Side-chain changes in a nanobody modelled against a DUF2283 protein

The target is a DUF2283 domain-containing protein from a Candidatus Woesearchaeota archaeon. Its site consists of strands and adjoining loops, where acidic side chains lie among aliphatic and aromatic ones.

Target sequence: MLNSMAKRISYDMENDILAVHKGFSSDERFKSNIDAGDFVLDISTKERVRGIEVMNASKFFKEFKIGREMLENIENADFNATIKPDSIIVSIVIKSRDLKEEMPVKIAVPLAVC

Starting nanobody (VHH) sequence: QVQLVESGGGLVQPGGSLRLSCAASGFTFSINRMTWVRQAPGKGPEWIATITRTSYPYYADSTKGRFTISRDNAKNTLYLQMTSLKPEDTALYYCARGSIDPAKLHKIKYRGPGTQVTVSS

This is the structural model for those sequences.
């Protein structure tokens, strides 16, 4: 169950931040986060990505033809992540009221260890 | 200059409640994740809770269900509502700017001096 004071999907227009959270459970809790420039990834105790924040979101998503108005009218968003030895590949899907179809976006987040 | 100042600590009986505050200045509060950490005497630091830029909270198991982290971006203030306090909650509580890896609490760059919470009968 999500916290009643929190939104799973939010776009902060004032600060240009898109956030998508899958949440945690009794068997899979928050462990840590990875700060990678304009991206923050929330990692679970099972080493899975359960949340993403994208700063400067309108600038970043512009490269994928997702404008600020689309971000302001998000109906839904989801993501999947694949953890590799030197990176995390995040696939984000955004559905907005202004779009007839979902817009896929793929991100490669380098791991800071190297 | 980044400044974080905690308040609201004190002496409380087991089962009691306290609300801690962390007043922030010198940085853009609304775009920063914020974290509460505690440290009991002679112990290492313990991560308590983190709240994201969009007010999504994460909690440590030891405090889940008893503590609530929140933020007021208009007042540049971070909060920790504590209930059902236990003697093992006795510690110095401090806030920190940023997302904090619970395994790397010794690397906290920007934190406040803390407010003491003492739970005893």
């Amino acid at each position: 169950m999500l916290n009643s004071m929190a939104k799973r999907i939010s776009y902060d227009m004032e600060n240009d931040i898109l956030a998508v959270h899958k949440g945690f459970s009794s068997d899979e809790r928050f462990k840590s986060n990875i700060d990678a420039g304009d991206f923050v990834l929330d990692i679970s105790t099972k080493e899975r990505v359960r949340g993403i924040e994208v700063m400067n979101a309108s600038k970043f998503f512009k490269e994928f033809k997702i404008g600020r108005e689309m971000l302001e009218n998000i109906e839904n968003a989801d993501f999947n992540a694949t953890i590799k030895p030197d990176s995390i590949i995040v696939s984000i899907v955004i559905k907005s009221r202004d779009l007839k179809e979902e817009m896929p976006v793929k991100i490669a987040v380098p791991l800071a260890v190297c | 200059q980044v400044q974080l100042v905690e308040s609201g600590g004190g002496l409380v009986q087991p089962g009691g409640s306290l609300r801690l505050s962390c007043a922030a200045s010198g940085f853009t509060f609304s775009i920063n994740r914020m974290t509460w950490v505690r440290q009991a005497p002679g112990k290492g630091p313990e991560w308590i809770a983190t709240i994201t830029r969009t007010s999504y909270p994460y909690y440590a198991d030891s405090t889940k269900g008893r503590f609530t982290i929140s933020r007021d971006n208009a007042k540049n203030t971070l909060y920790l509502q504590m209930t059902s306090l236990k003697p093992e909650d006795t510690a110095l509580y401090y806030c920190a700017r940023g997302s904090i890896d619970p395994a790397k609490l010794h690397k906290i760059k920007y934190r406040g001096p803390g407010t003491q919470v003492t739970v005893s009968s």

All structures and outcomes here are computed, and none rests on a binding measurement. Residues are numbered sequentially along each chain, without an antibody numbering scheme.

In the starting design, binder R33 in CDR1 forms salt bridges with target D42 and E53, and binder R53 in CDR2 also pairs with target E53. Binder Y58 and the framework residue W47 rest against target F30, while CDR3 runs beside target K31, S32 and N33. Each round alters the best design so far, called the parent, and is judged against it.

1. R53F with Y56R, both in CDR2, ranks lower than the starting design, which remains the parent. Binder R53 normally lies against target I17 and M55 while pairing with target E53, and binder Y56 rests on target A6 and H21. The variant cannot be placed reliably, so its contacts are unknown. Phenylalanine cannot form a salt bridge and arginine lacks tyrosine's ring, so either change could be responsible.

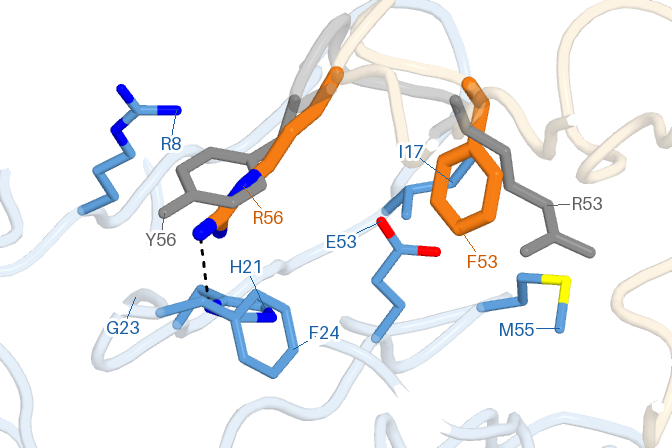
R53F and Y56R are shown near target I17, H21, E53 and M55, with old side chains gray, new ones orange and target residues blue. Each close-up shows one of several predicted models, with close polar atoms joined by dashes; the description keeps to bonds found in a majority of the models.

2. Combining R33Y in CDR1 with Y56H gives a design that ranks worse, and neither change is kept. Tyrosine removes the positive charge facing target D42 and E53, and histidine offers a smaller ring to target A6 and H21. Lost charge pairing is a plausible cause, but no dependable model of the complex emerges to support it.

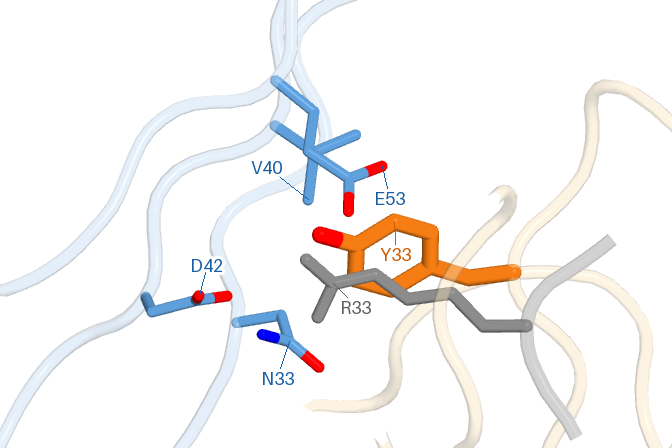
R33Y is shown with target N33, V40, D42 and E53.

3. R33H and the CDR2 change T54Q are together expected to reduce affinity, so the parent stands. Histidine is shorter than arginine and mostly neutral, a poor substitute opposite target D42 and E53. Glutamine needs more room than the threonine resting on target A19. Both explanations are inferences, since the variant's position on the target is uncertain.

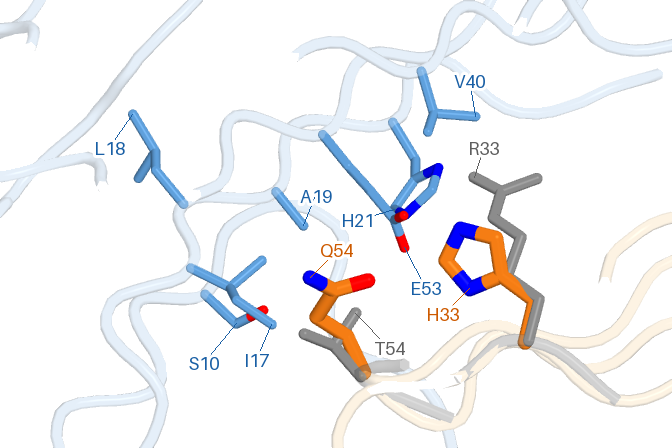
R33H and T54Q are laid onto the parent's pose beside target I17, A19, V40 and E53.

4. With I31L in CDR1 and S99N in CDR3, the design ranks higher and becomes the parent. Binder L31 keeps isoleucine's contact with target N15 but gives up target I17, and binder S30 gains a hydrogen bond to target N15. Where serine hydrogen-bonds to target N33, binder N99 still lies against that residue but bonds to target D35. The longer amide may be better suited to reaching this carboxylate, although the two changes are not tested separately.

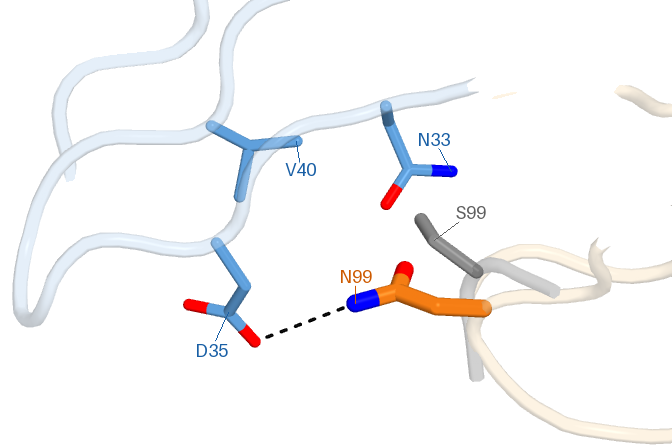
S99N is shown with target N33, D35 and V40.

5. Y58R in CDR2 plus P102A in CDR3 ranks far worse and is dropped. In the parent, binder Y58 hydrogen-bonds to target H21 and D42 and sets its ring against target F24 and F30, while binder P102 also leans on target F30. No trustworthy complex is predicted for the variant. Arginine might pair with an aspartate, but it probably cannot replace this combination of ring and hydroxyl.

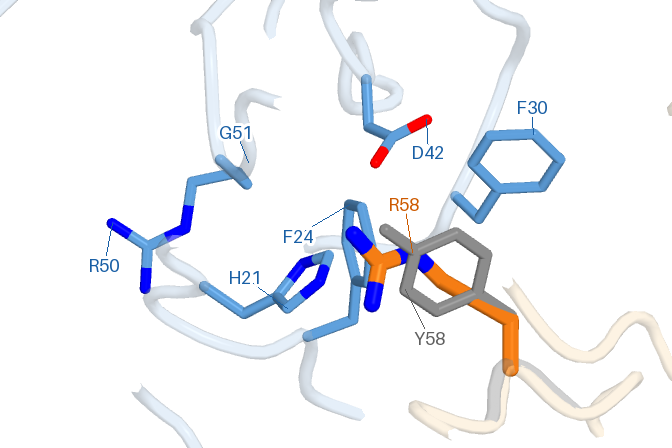
Y58R is laid onto the parent's pose among target H21, F24, F30 and D42.

6. T54W alone ranks far lower, and threonine stays. Binder T54 fits against target I17 and A19 on the strand surface. With tryptophan there, the nanobody has no reliable placement, which suggests that the indole is too bulky for the space despite its hydrophobic neighbours.

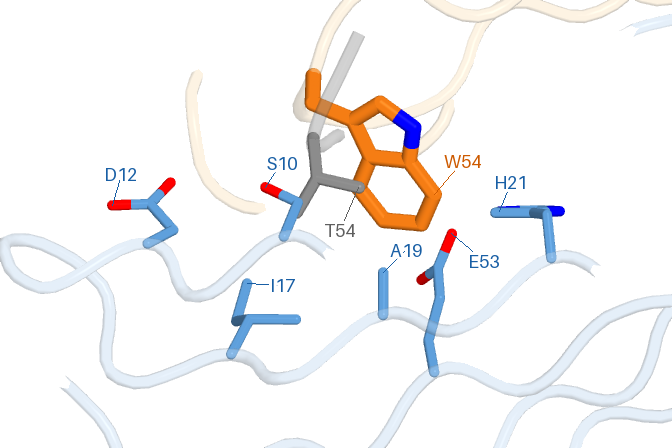
T54W is shown with target S10, D12, I17 and A19.

7. The single change P102M is expected to enhance affinity and is carried forward. Proline contacts target F30, whereas methionine reaches both F30 and K31, probably because its long, flexible side chain can follow their nonpolar surfaces. Binder I100 gains contact with target F30 and a main-chain hydrogen bond with target N33. Farther away, binder Y56 bonds to the backbone of target A6 as binder P57 loses contact with that residue.

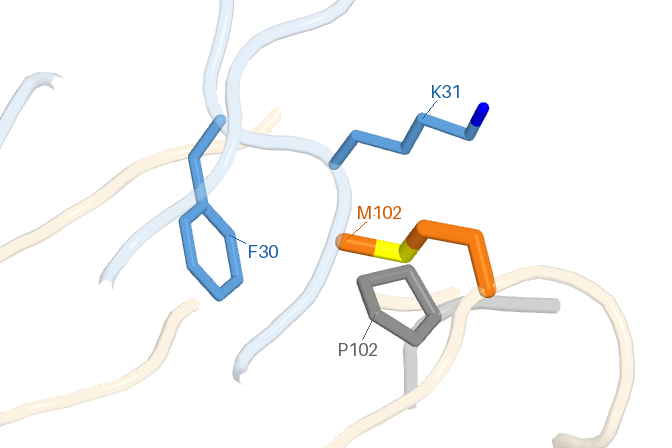
P102M is shown beside target F30 and K31.

8. T54L ranks worse than the parent and is set aside. Leucine keeps target I17, exchanges target A19 for S10 and D12, and makes a backbone hydrogen bond to target R8. However, binder R53 loses its backbone hydrogen bond to target E53 and its contact with target M55, and binder S30 no longer bonds to target N15. As with tryptophan, size seems to be the difficulty, here displacing neighbouring contacts.

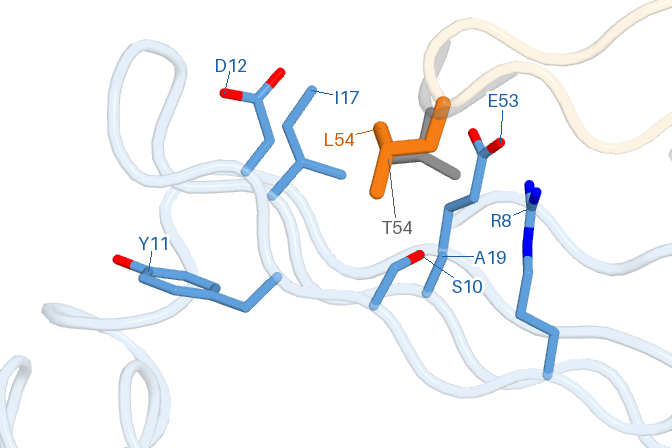
T54L is shown among target R8, S10, D12, I17 and A19.

9. The adjacent CDR2 changes T52Y and R53M are expected to reduce affinity greatly, and both are discarded. Binder T52 only grazes target H21 and E53, and there may be no room for tyrosine. Methionine could imitate arginine's packing on target I17 and M55, but not its salt bridge to target E53. The variant's contacts cannot be modelled with confidence.

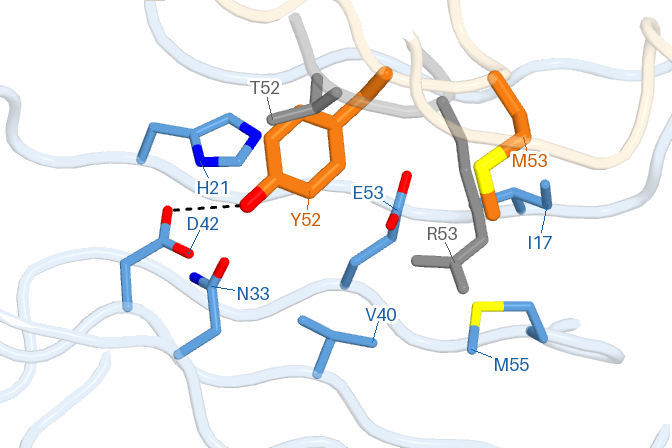
T52Y and R53M are shown with target I17, H21, E53 and M55.

10. S55D in CDR2 together with N99L ranks lower, leaving the parent in place. Binder S55 makes a backbone hydrogen bond to target R8, but aspartate finds no lasting partner despite its complementary charge. Binder L99 touches target N33 and D35 without asparagine's hydrogen bond, plausibly a poor exchange beside a carboxylate. Binder R53 again loses its backbone bond to target E53 and its contact with target M55.

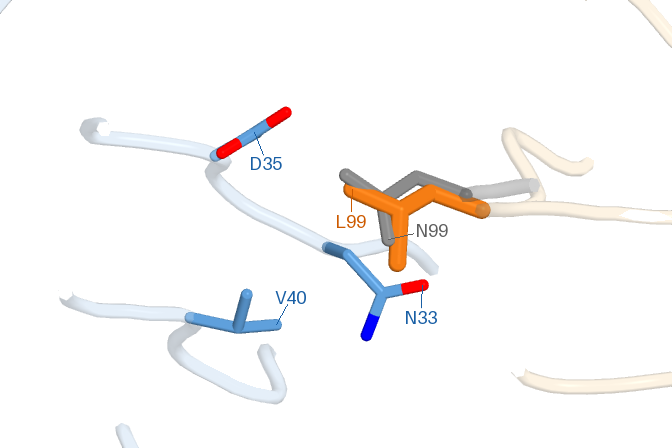
N99L is shown with target N33, D35 and V40.

11. D101G and K104N, both in CDR3, rank better as a pair and pass into the parent. Neither position touches the target more than lightly, before or after. The gains are nearby: binder A103 now rests on target K31 and bonds to it backbone to backbone, and binder N99 makes a backbone hydrogen bond to target N33 in place of packing there. Binder I100 gives up its hold on target F30 and N33. Glycine's flexibility may let the loop settle differently, though K104N could also contribute.

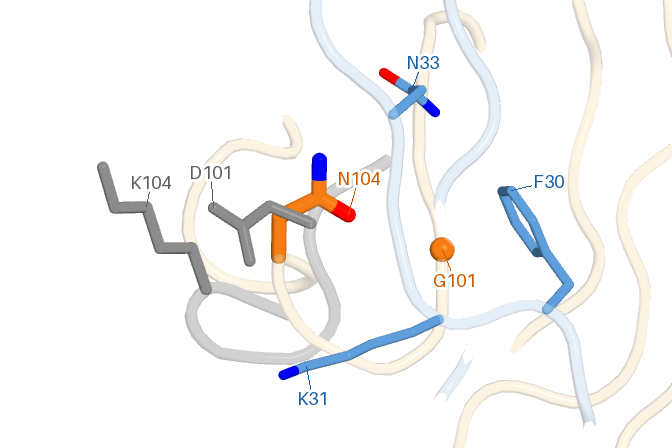
D101G and K104N are shown near target F30, K31 and N33, with the old binder laid onto the new pose.

12. S55A with I100L ranks about the same, so the parent is retained. Binder A55 lacks the backbone hydrogen bond to target R8 and merely brushes target A6. Leucine at binder position 100, like isoleucine, only skims target F30 and N33. Both side chains appear to be peripheral in this parent.

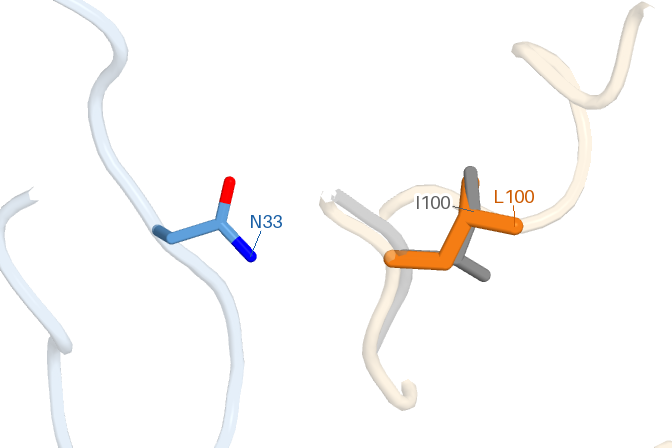
I100L is shown beside target N33.

13. A design carrying Y58W and the CDR3 change A103F ranks far worse and is not kept. Binder W58 still meets target F24 and F30 but lacks tyrosine's hydrogen bonds to target H21 and D42. Binder F103 touches target K31 and T45, yet its main-chain bond to K31 is gone. Binder W47 also parts from target F30, and binder R53 from target M55. The added bulk apparently cannot make up for these losses.

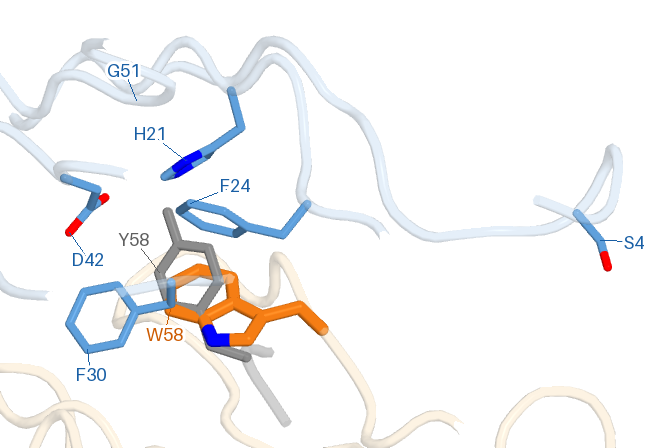
Y58W is shown among target H21, F24, F30 and D42.

14. N99S and A103P together rank lower, and the parent is unchanged. Serine loses asparagine's hydrogen bonds to target N33 and D35. Proline, which has no backbone NH to donate, loses alanine's bond and packing with target K31, and binder M102 stops packing there too. A looser attachment of CDR3 is the likely cost.

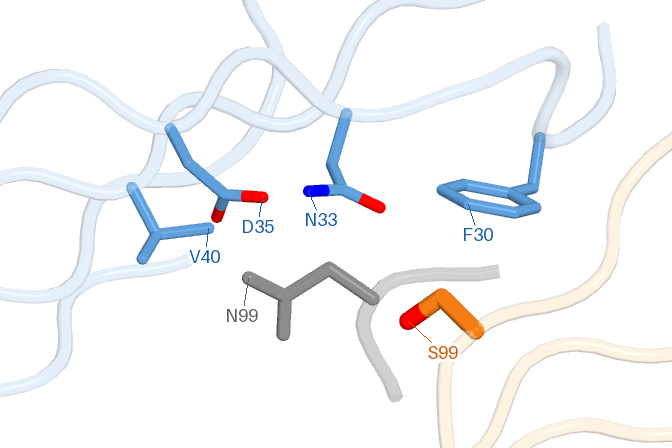
N99S is shown with target F30, N33, D35 and V40.

15. Y59F in CDR2 combined with G101A is expected to reduce affinity sharply and is dropped. Binder Y59 makes only faint contact with target M1, as binder G101 does with target F30 and K31, and neither replacement has a steady partner. These direct contacts do not explain so large an effect. A shift in the loops might, since binder R53 and N99 lose their backbone bonds to target E53 and N33, respectively.

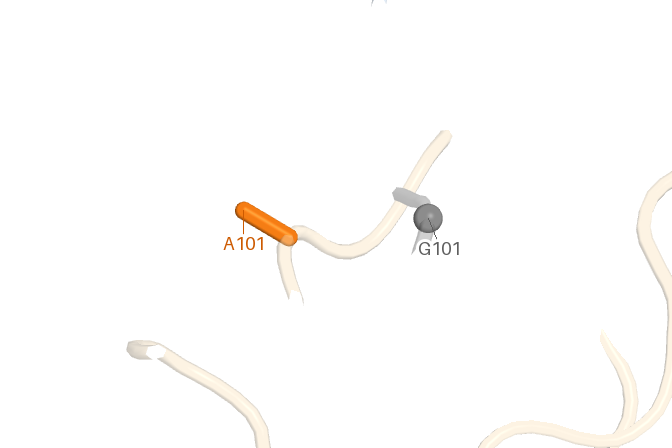
G101A is shown with the old binder laid onto the new pose and no target residue near enough to draw.

16. On its own, T52S ranks far lower, so threonine is retained. Binder T52 lightly touches target H21 and E53, and serine brushes only E53. Yet hydrogen bonds vanish elsewhere, between binder R53 and target E53, binder Y58 and target H21, and binder N99 and target N33. Threonine's small, branched side chain probably supports the shape of CDR2, so a residue with little contact can still matter.

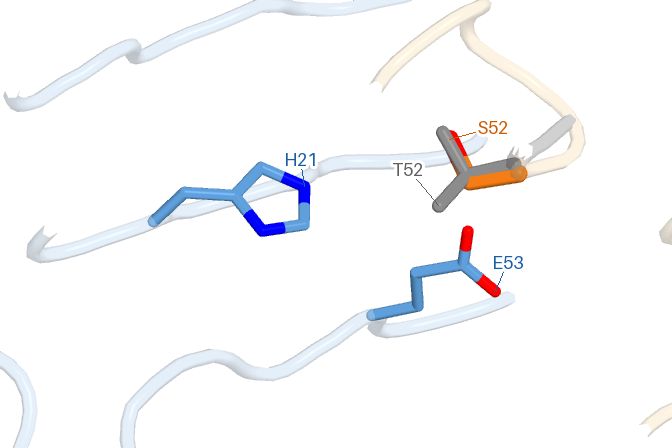
T52S is shown with target H21 and E53.

17. S30G in CDR1 with Y58H ranks worse, and neither is adopted. Binder position 30 stays in marginal contact with target N15. Histidine, like tryptophan, preserves packing on target F24 and F30 but not the hydrogen bonds to target H21 and D42, and binder N99 loses its backbone bond to target N33. This again points to tyrosine's hydroxyl, although binder Y58 is never changed alone.

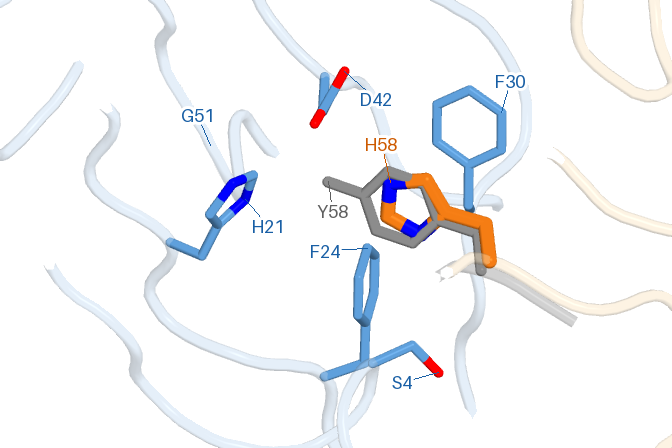
Y58H is shown among target H21, F24, F30 and D42.

The best design overall comes from round 11 and carries I31L, S99N, D101G, P102M and K104N. It ranks far better than the start, and its interface is predicted with confidence.

Final sequence: QVQLVESGGGLVQPGGSLRLSCAASGFTFSLNRMTWVRQAPGKGPEWIATITRTSYPYYADSTKGRFTISRDNAKNTLYLQMTSLKPEDTALYYCARGNIGMANLHKIKYRGPGTQVTVSS

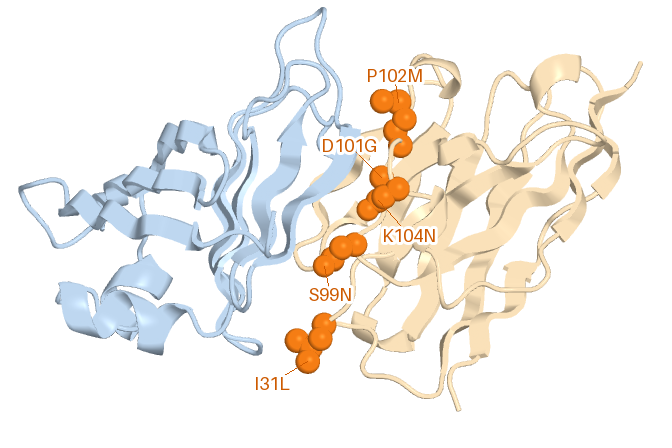
The whole final complex is shown with the target pale blue, the binder pale orange and the side chains that differ from the start as orange spheres.

Against this target, the predictions favor arginines at binder positions 33 and 53, facing the acidic patch of target D42 and E53. They favor tyrosine at binder position 58, with a ring for target F24 and F30 and a hydroxyl for target H21 and D42. Around this core, binder Y56 lies on target R8 and H21, binder W47 meets target F30, and binder D61 pairs with target R29, though these last two binder positions are never varied.

In CDR3, the favored arrangement has an amide at position 99 for target D35, glycine at 101, methionine at 102 and alanine at 103, with the backbone bonding to target K31 and N33. Of these, only methionine is supported by a change made alone. Single changes also favor threonine at binder positions 52 and 54. The predictions argue against bulk at 54, trimming 52 to serine, and combinations that remove either arginine, replace the tyrosine at 58 or disturb the CDR3 backbone bonds.